The target is the Ricin B lectin domain-containing protein from Rhizoctonia solani.

Target sequence: MSQLVPDGLYLIDKSAAGFEGSACIATSFPHGSNRLCTSSAREAGENMLKWEVKFDMDQQAYTFRNPTTGHFISFDGEPDTNVHLCGQETPRLFTLTPSHEGINRIHIRAKDSDTDIDNSPLMIYPPLPPIARLQEAKGNVGPLAVGDCYQTESWGFPLVFLPNVVLPT

Starting minibinder: MRKLIIYTSAGEYYGYPDPNVYDENGKKVGLLLILIYDEEKNTIEHIIEVDGKKIKVYHDLDTKEAVTEEDVEVEVIVR

Folding the sequences together gives this model.
């Protein structure tokens, strides 16, 4: 498989999130949990939204590491519907598939599974940022769907930094 | 009688619970859909879905009792 996202440092933002409404995969640090959520720079802190994307050539899959925490996007146990994503020292592998929802929109799938990264429908009051979890990727998305019928979120990968570059002298 | 288990948020109030509802054998049998903390009453209301049916579970954080409006046994564990 070709590499869809080059190695580098990115935000991983929700579909249709504009600049002001941006919601990105983030650590849920404020509530004493290693669980991941979607949040904003104002709410979670800028560094909690940054993910180092690295492609593993042998596995043909990606890892996502937050350089501030040193933790990877991961999860406990087998990939399955409603498994929470969490930050862990041990990475999990994800495959990327282009989305029909727009240019540069991507579905993020737990490798060797039928589940994608999505938000949990769990509503918490007083409000907390929505939890990130795995969800069965395919379902009925309506008559206007083109190609595969995904029910899960698609994500953008806005670049934050390039890899370190040492200028020749 | 079927017993259901909810692992609510860590600590004394609300947070990110385990979103799954389990049976006595640790099998995932349902989902936690809504968690509502009422600070004045010091209670947490859980709305769970099991077998397509929504069940309300009230957890009093002072008495540590959990009660439901349905004819099922539910245990709420702080984890």
């Amino acid at each position: 498989m070709s590499q869809l996202v080059p190695d580098g440092l990115y935000l991983i933002d929700k579909s249709a999130a504009g600049f002001e409404g941006s919601a990105c995969i983030a650590t849920s640090f404020p509530h004493g949990s290693n669980r991941l959520c979607t949040s904003s720079a104002r709410e979670a802190g800028e560094n909690m939204l940054k993910w180092e994307v690295k492609f593993d050539m042998d596995q043909q899959a990606y890892t996502f590491r937050n350089p501030t925490t040193g933790h990877f996007i991961s999860f406990d146990g087998e990939p399955d519907t409603n498994v929470h994503l969490c930050g862990q020292e041990t990475p999990r592998l994800f495959t990327l598939t282009p989305s029909h929802e727009g240019i540069n929109r991507i579905h993020i799938r737990a490798k060797d599974s039928d589940t994608d990264i999505d938000n949990s429908p769990l509503m918490i009051y007083p409000p907390l940022p929505p939890i990130a979890r795995l969800q069965e990727a395919k379902g009925n998305v309506g008559p206007l769907a083109v190609g595969d019928c995904y029910q899960t979120e698609s994500w953008g990968f806005p670049l934050v930094f390039l890899p370190n570059v040492v200028l020749p002298t | 009688m079927r017993k259901l288990i909810i692992y609510t948020s860590a600590g004394e109030y609300y947070g990110y619970p385990d979103p799954n509802v389990y049976d006595e054998n640790g099998k995932k049998v349902g989902l936690l859909l809504i968690l509502i903390y009422d600070e004045e009453k010091n209670t947490i209301e859980h709305i769970i879905e099991v077998d397509g049916k929504k069940i309300k579970v009230y957890h009093d954080l002072d008495t540590k009792e959990a009660v439901t409006e349905e004819d099922v046994e539910v245990e709420v564990i702080v984890r």

Every structure and outcome here is a computed prediction, with nothing measured in a lab.

Round 1 makes I34V/L35I/Y37Q in the binder's third strand and is predicted to diminish binding. The backbone hydrogen bonds to target Met123 and Tyr125 survive, and Ile35 gains contact with target Leu122, but Gln37 loses the tyrosine's packing against target Pro126. That loss may outweigh the gain. The starting design remains the baseline, which changes only when a round improves on it.

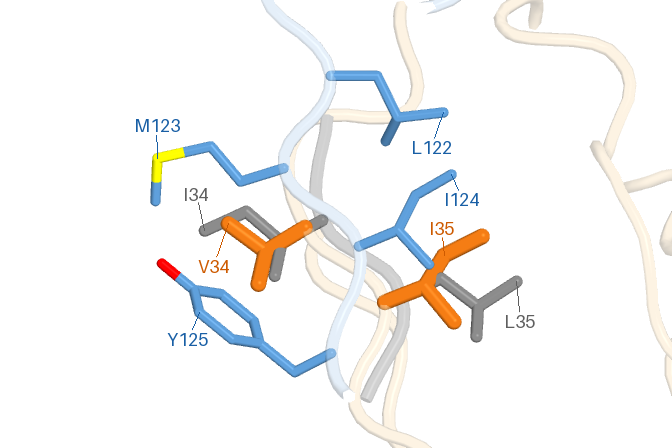
L35I and I34V beside target Leu122 to Tyr125, with old side chains gray, new ones orange and target residues blue. Here and below, any dashes link polar atoms that lie close in one sampled model; the description keeps to bonds found in a majority of the models.

Round 2, Y14F/Y16A in a binder loop, is expected to give a weaker binder. Tyr16 lies against target Ile124, Leu128 and Ile131 and hydrogen-bonds to the backbone of target Pro129, whereas alanine touches only target His84. The binder shifts and Phe14 has no stable contact, which suggests that the large ring at 16 anchors the loop.

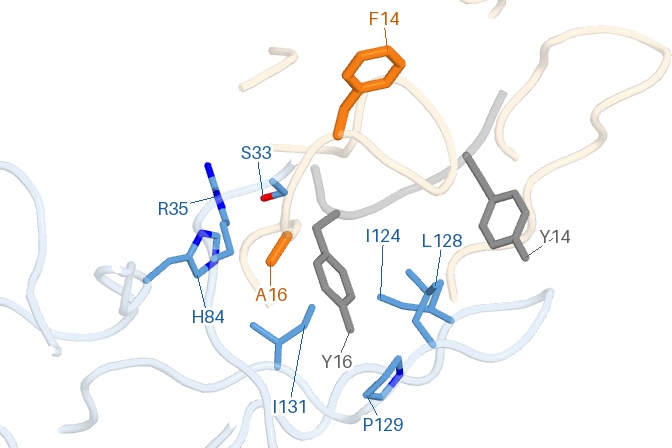
Y16A and Y14F with target His84, Ile124, Leu128, Pro129 and Ile131.

In round 3, L33F/L35A/Y37F is predicted to diminish binding. The strand still pairs with the target, as backbone bonds can with many side chains. However, Phe37 loses target Pro126 and binder Tyr16 loses target Ser28, so thinner packing may be the cost.

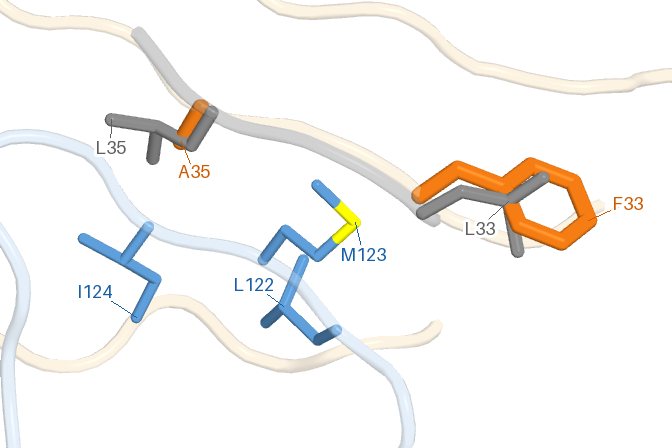
L35A and L33F beside target Leu122, Met123 and Ile124.

Round 4 tries Y14F/I44S, which is predicted to boost binding and becomes the baseline. With binder Tyr16 present, Phe14 keeps the contacts with target Ile124, Pro126 and Leu128, adds target Tyr125, and makes a backbone hydrogen bond to target His31. A ring without a hydroxyl may suit this largely nonpolar patch. Position 44, in the fourth strand, has no lasting contact either way, though an indirect contribution is possible.

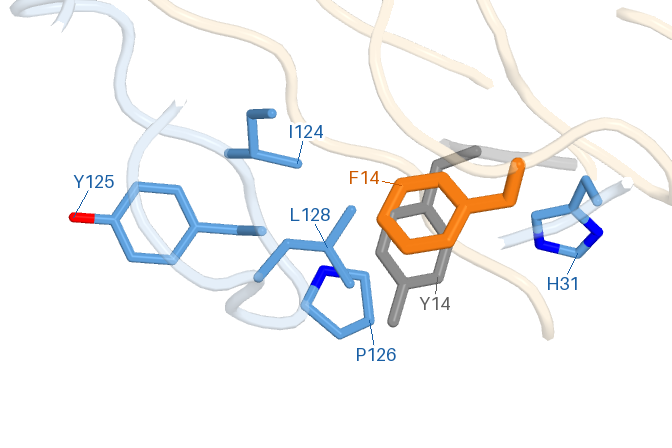
Y14F among target His31, Ile124, Tyr125, Pro126 and Leu128.

With F14Y/Y16V, round 5 is expected to yield a weaker binder. The restored Tyr14 adds hydrogen bonds to the target backbone, but Val16 gives up target Ile124, Leu128 and Pro129. Valine is probably too short to fill the space that tyrosine occupies.

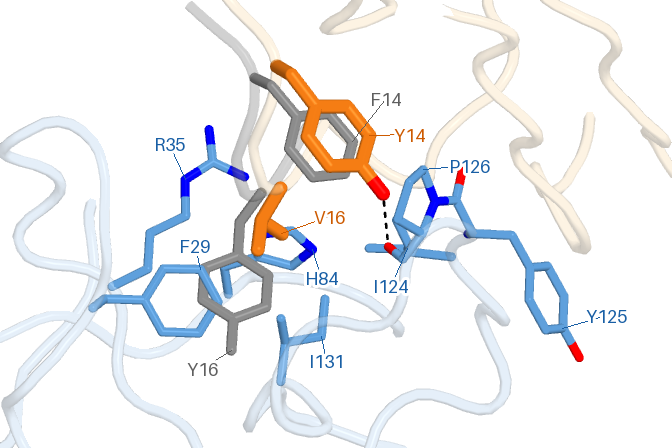
Y16V and F14Y with target Phe29, Arg35, Tyr125, Pro126 and Ile131.

Round 6 brings G15D/L33M, predicted to boost binding, and both mutations are kept. Asp15 only grazes the target loop around His31, much as glycine does, and Met33 makes the same backbone pairing with target Met123. Binder Arg79 also comes near target Arg35, a like charge. These contacts do not explain the gain.

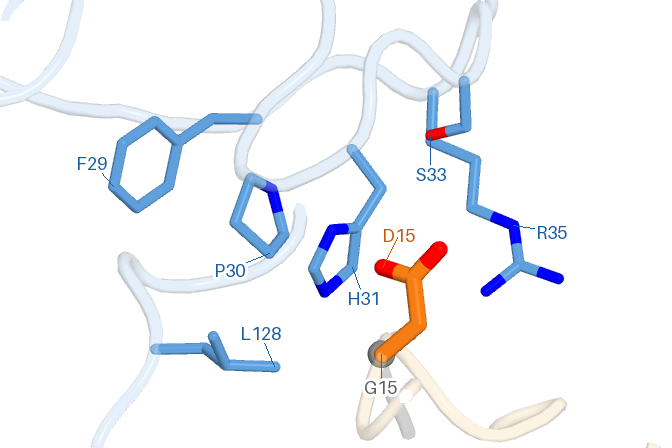
G15D near target Pro30, His31, Ser33 and Leu128.

Round 7, S9Q/I34V/L35F, is predicted to diminish binding. Ile34 rests against target Met123, which the shorter valine hardly reaches, a plausible source of the loss. Phe35 preserves the strand pairing, and loop position 9 has no stable contact before or after.

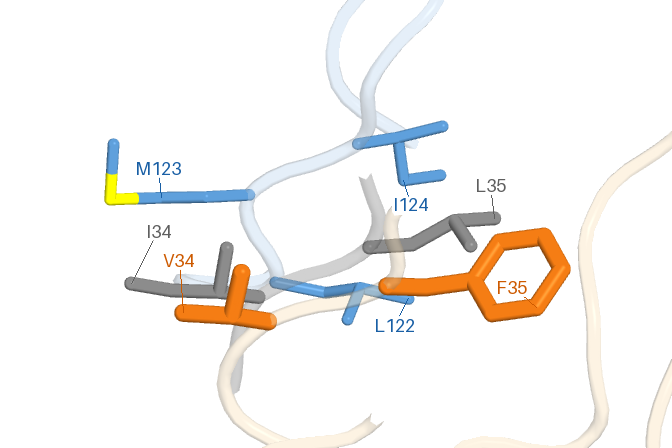
L35F and I34V beside target Leu122, Met123 and Ile124.

In round 8, P19R/L35V is expected to make a far weaker binder. In the baseline, loop residue Pro19 packs and hydrogen-bonds with target Asn82, while Leu35 pairs with the target strand. The variant cannot be placed reliably on the target, so there are no new contacts to interpret.

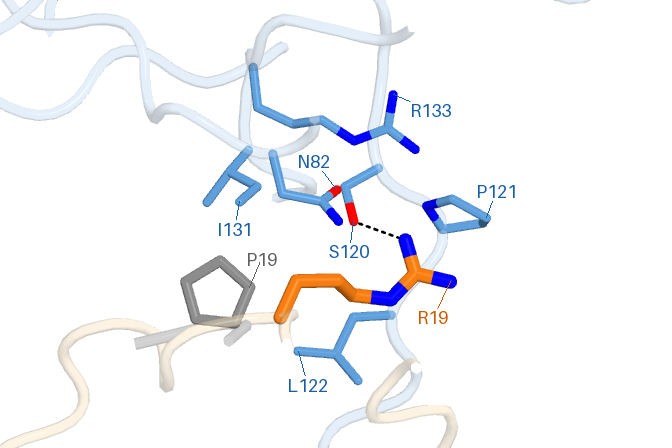
P19R with target Asn82, Ser120, Leu122 and Arg133.

Round 9 tests P19R/L31E, and the pair is predicted to diminish binding. Glu31 trades leucine's packing on target Asn82 for a salt bridge to target Arg133. Arg19 gains a hydrogen bond to target Ser120, but loses the backbone bond to target Asn82 and sits near the positive charge of target Arg133. Binder Tyr16 also slips off target Ile124. The new polar contacts apparently cannot replace what proline's rigid geometry and the old packing provide.

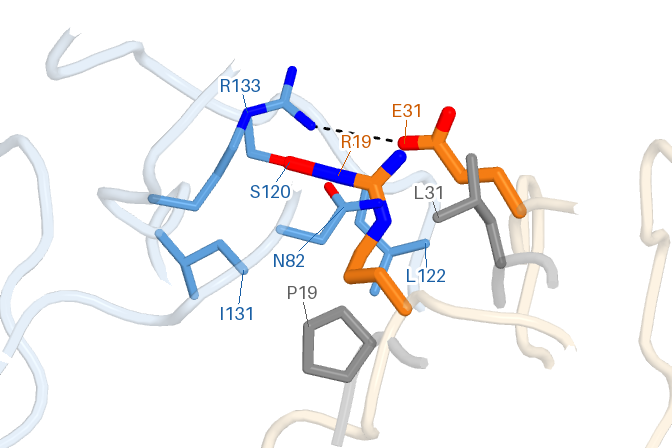
P19R and L31E near target Asn82, Ser120, Leu122 and Arg133.

Round 10's M33L/L35F is expected to give a weaker binder. Both positions keep their backbone bonds, and binder Phe14 loses contact with target Tyr125. Methionine may be preferable at 33, although the local contacts offer no reason.

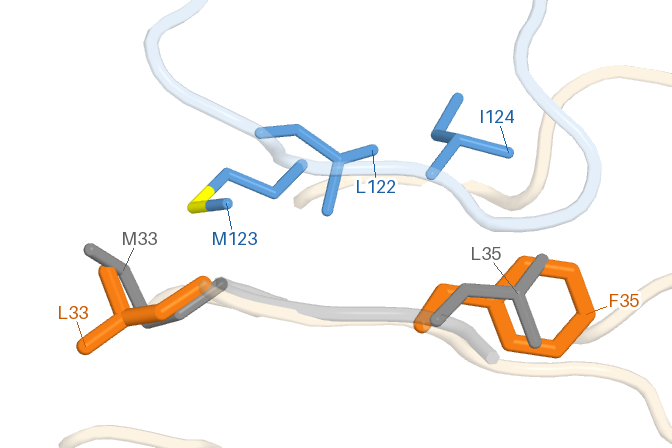
L35F and M33L beside target Leu122, Met123 and Ile124.

Round 11 combines A10S/L35F/Y37H, which is predicted to boost binding and becomes the baseline. The strand pairing holds, His37 gives up target Pro126, and Ser10 has no lasting contact. The larger change is in the binder loop: Tyr13 now hydrogen-bonds to target Glu43 and lies against target Leu128, while Phe14 leaves target Ile124, Tyr125 and Pro126 and gains target Ser28. This rearrangement may underlie the gain, but no single mutation can be credited, and L35F also appears in two earlier losses.

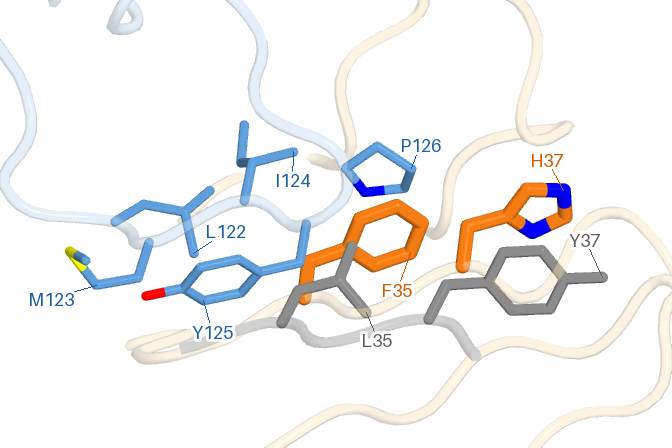
L35F and Y37H along target Leu122 to Pro126.

In round 12, Y16R/P19Q/L31F is predicted to diminish binding sharply. Arg16 retains much of the tyrosine's footprint but loses target Cys37 and His84, and it puts a charge on a nonpolar patch. Gln19 finds hydrogen bonds to target His84 and Ser120, yet binder positions 19 and 20 each lose one to target Asn82, and Phe31 makes no stable contact. Binder Tyr13 also releases target Glu43, so the damage appears spread over several sites.

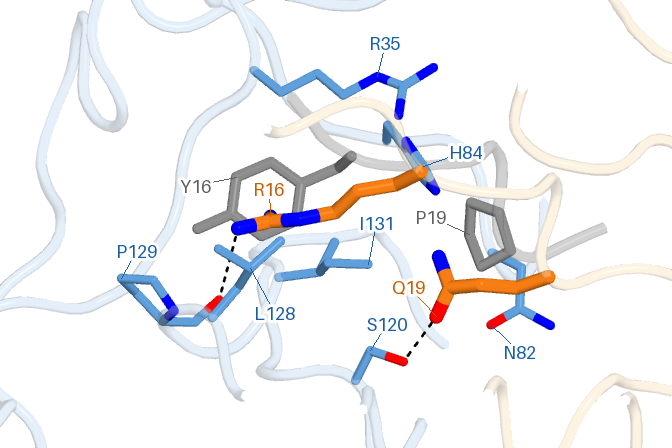
Y16R and P19Q with target Arg35, Asn82, His84, Ser120 and Pro129.

Round 13 restores two starting residues with M33L/H37Y and is expected to produce a weaker binder. The backbone bonds to target Met123 and Tyr125 are unchanged, leaving the result unexplained, though it agrees with the earlier hint favoring methionine at 33.

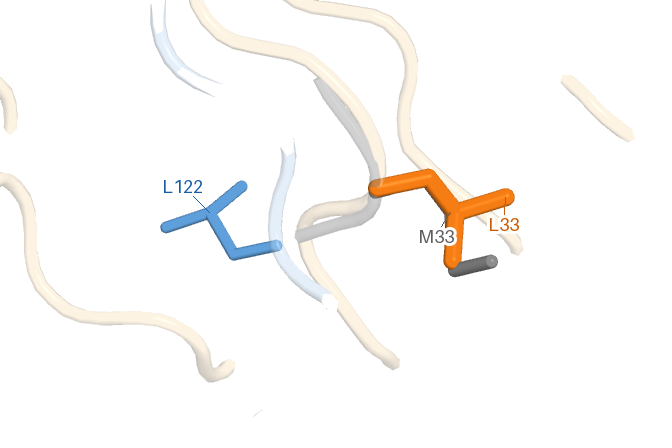
M33L beside target Leu122.

Round 14, N20S/K28Y/F35W, is predicted to diminish binding greatly. Asn20, in the second strand, hydrogen-bonds to both the backbone and side chain of target Asn82, which serine scarcely reaches. Replacing loop residue Lys28 removes a salt bridge to target Asp80 and a hydrogen bond to the backbone of target Thr81. Trp35 adds packing against target Ile124, apparently too little to offset these losses and that of binder Tyr13's bond to target Glu43.

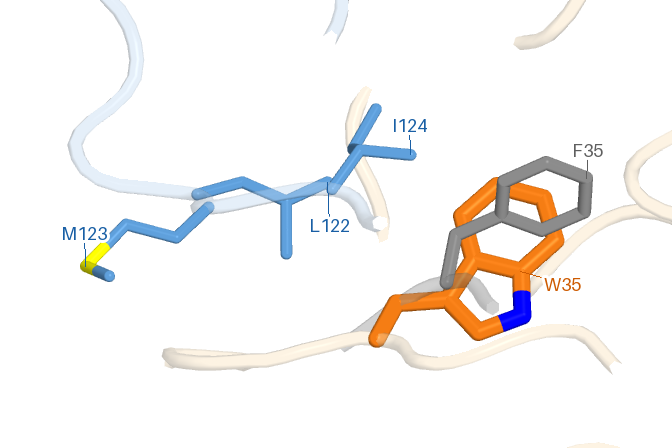
F35W beside target Leu122, Met123 and Ile124.

With F14Q/N20Q/K28S, round 15 is expected to give a much weaker binder. Phe14 nestles among target Ser28, His31, Cys37, Ala44 and Pro129, of which glutamine keeps only His31. Gln20 has asparagine's amide but loses its hydrogen bonds to target Asn82, suggesting that length matters here. Ser28 loses lysine's hold on target Asp80, and binder Pro19 also comes away from target Asn82.

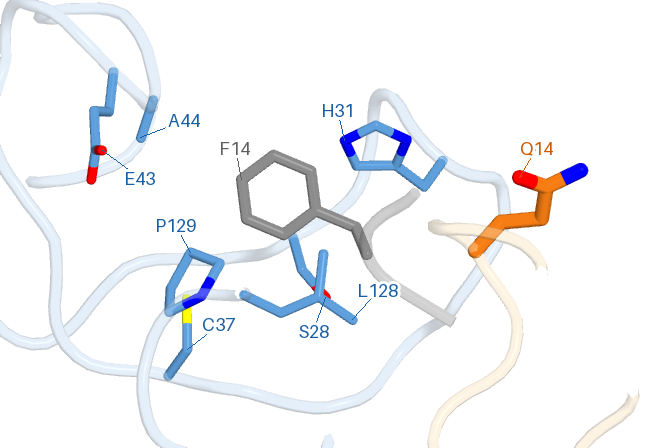
F14Q among target Ser28, His31, Cys37, Ala44 and Pro129.

Round 16 makes I36F/R79W, predicted to diminish binding. Either side chain at 36 lies against target Tyr125. At the binder's C-terminus, tryptophan removes the like-charge pairing with target Arg35 and still packs there, but loses arginine's hydrogen bond to target His84. That bond may be worth more than the repulsion costs, or the bulkier Phe36 may fit less well.

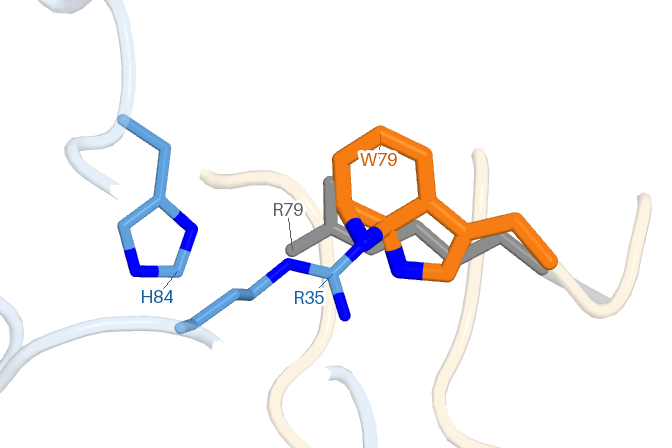
R79W with target Arg35 and His84.

In round 17, F14L/N20A is expected to make a far weaker binder. Leu14 touches target His31 and Ser33 but abandons the rest of the ring's site, and Ala20 has no side-chain amide to offer target Asn82. Binder Tyr13 and Pro19 lose their hydrogen bonds too, suggesting that these neighboring contacts depend on one another.

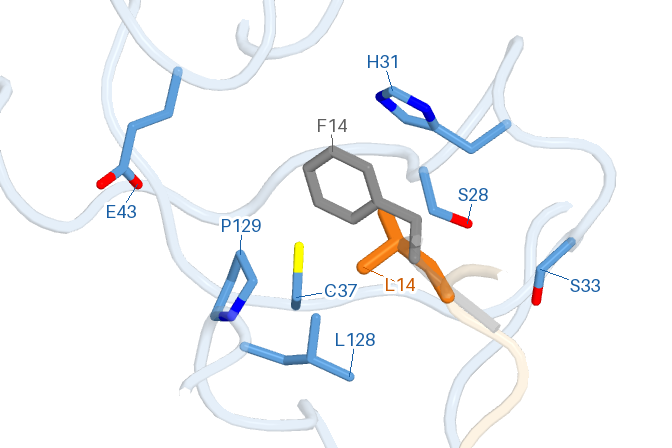
F14L among target Ser28, His31, Ser33, Cys37 and Pro129.

The best design overall is the one from round 11. It carries A10S/Y14F/G15D/L33M/L35F/Y37H/I44S and is expected to be a far stronger binder than the start, with a confidently predicted interface.

Final sequence: MRKLIIYTSSGEYFDYPDPNVYDENGKKVGLLMIFIHDEEKNTSEHIIEVDGKKIKVYHDLDTKEAVTEEDVEVEVIVR

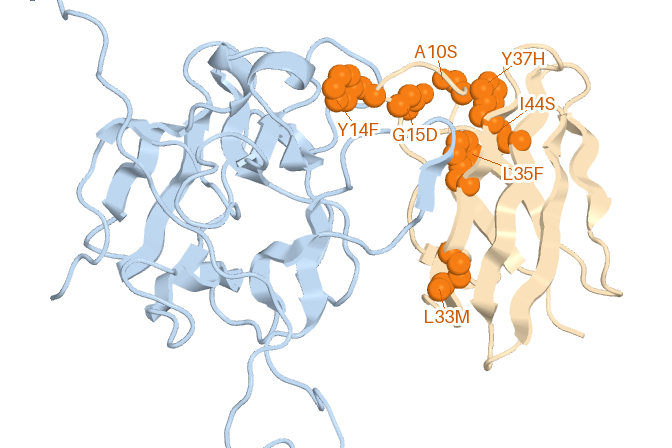
The whole final complex, with the target pale blue, the binder pale orange and side chains that differ from the start as orange spheres.

The predictions favor a binder whose residues 33 to 37 pair backbone to backbone with target Met123 and Tyr125. The best combination there is Met33, Phe35 and His37, with Ile34 and Ile36 supplying hydrophobic packing. That pairing survives in many poorer variants, so it needs support from an aromatic loop: Tyr13 reaching target Glu43, Phe14 sitting by target His31 and Cys37, and Tyr16 covering target Ile124, Leu128 and Ile131 while bonding to the backbone of target Pro129.

On the polar side, they favor a rigid Pro19 and the short amide of Asn20 against target Asn82, a positive Lys28 opposite target Asp80, and Arg79 within bonding reach of target His84. Because the mutations come in groups, each individual preference is an inference. Within that limit, the predictions argue against nonaromatic residues at binder positions 14 and 16, shortening Ile34, and replacing Pro19, Asn20 or Lys28, even when the substitute brings new contacts of its own.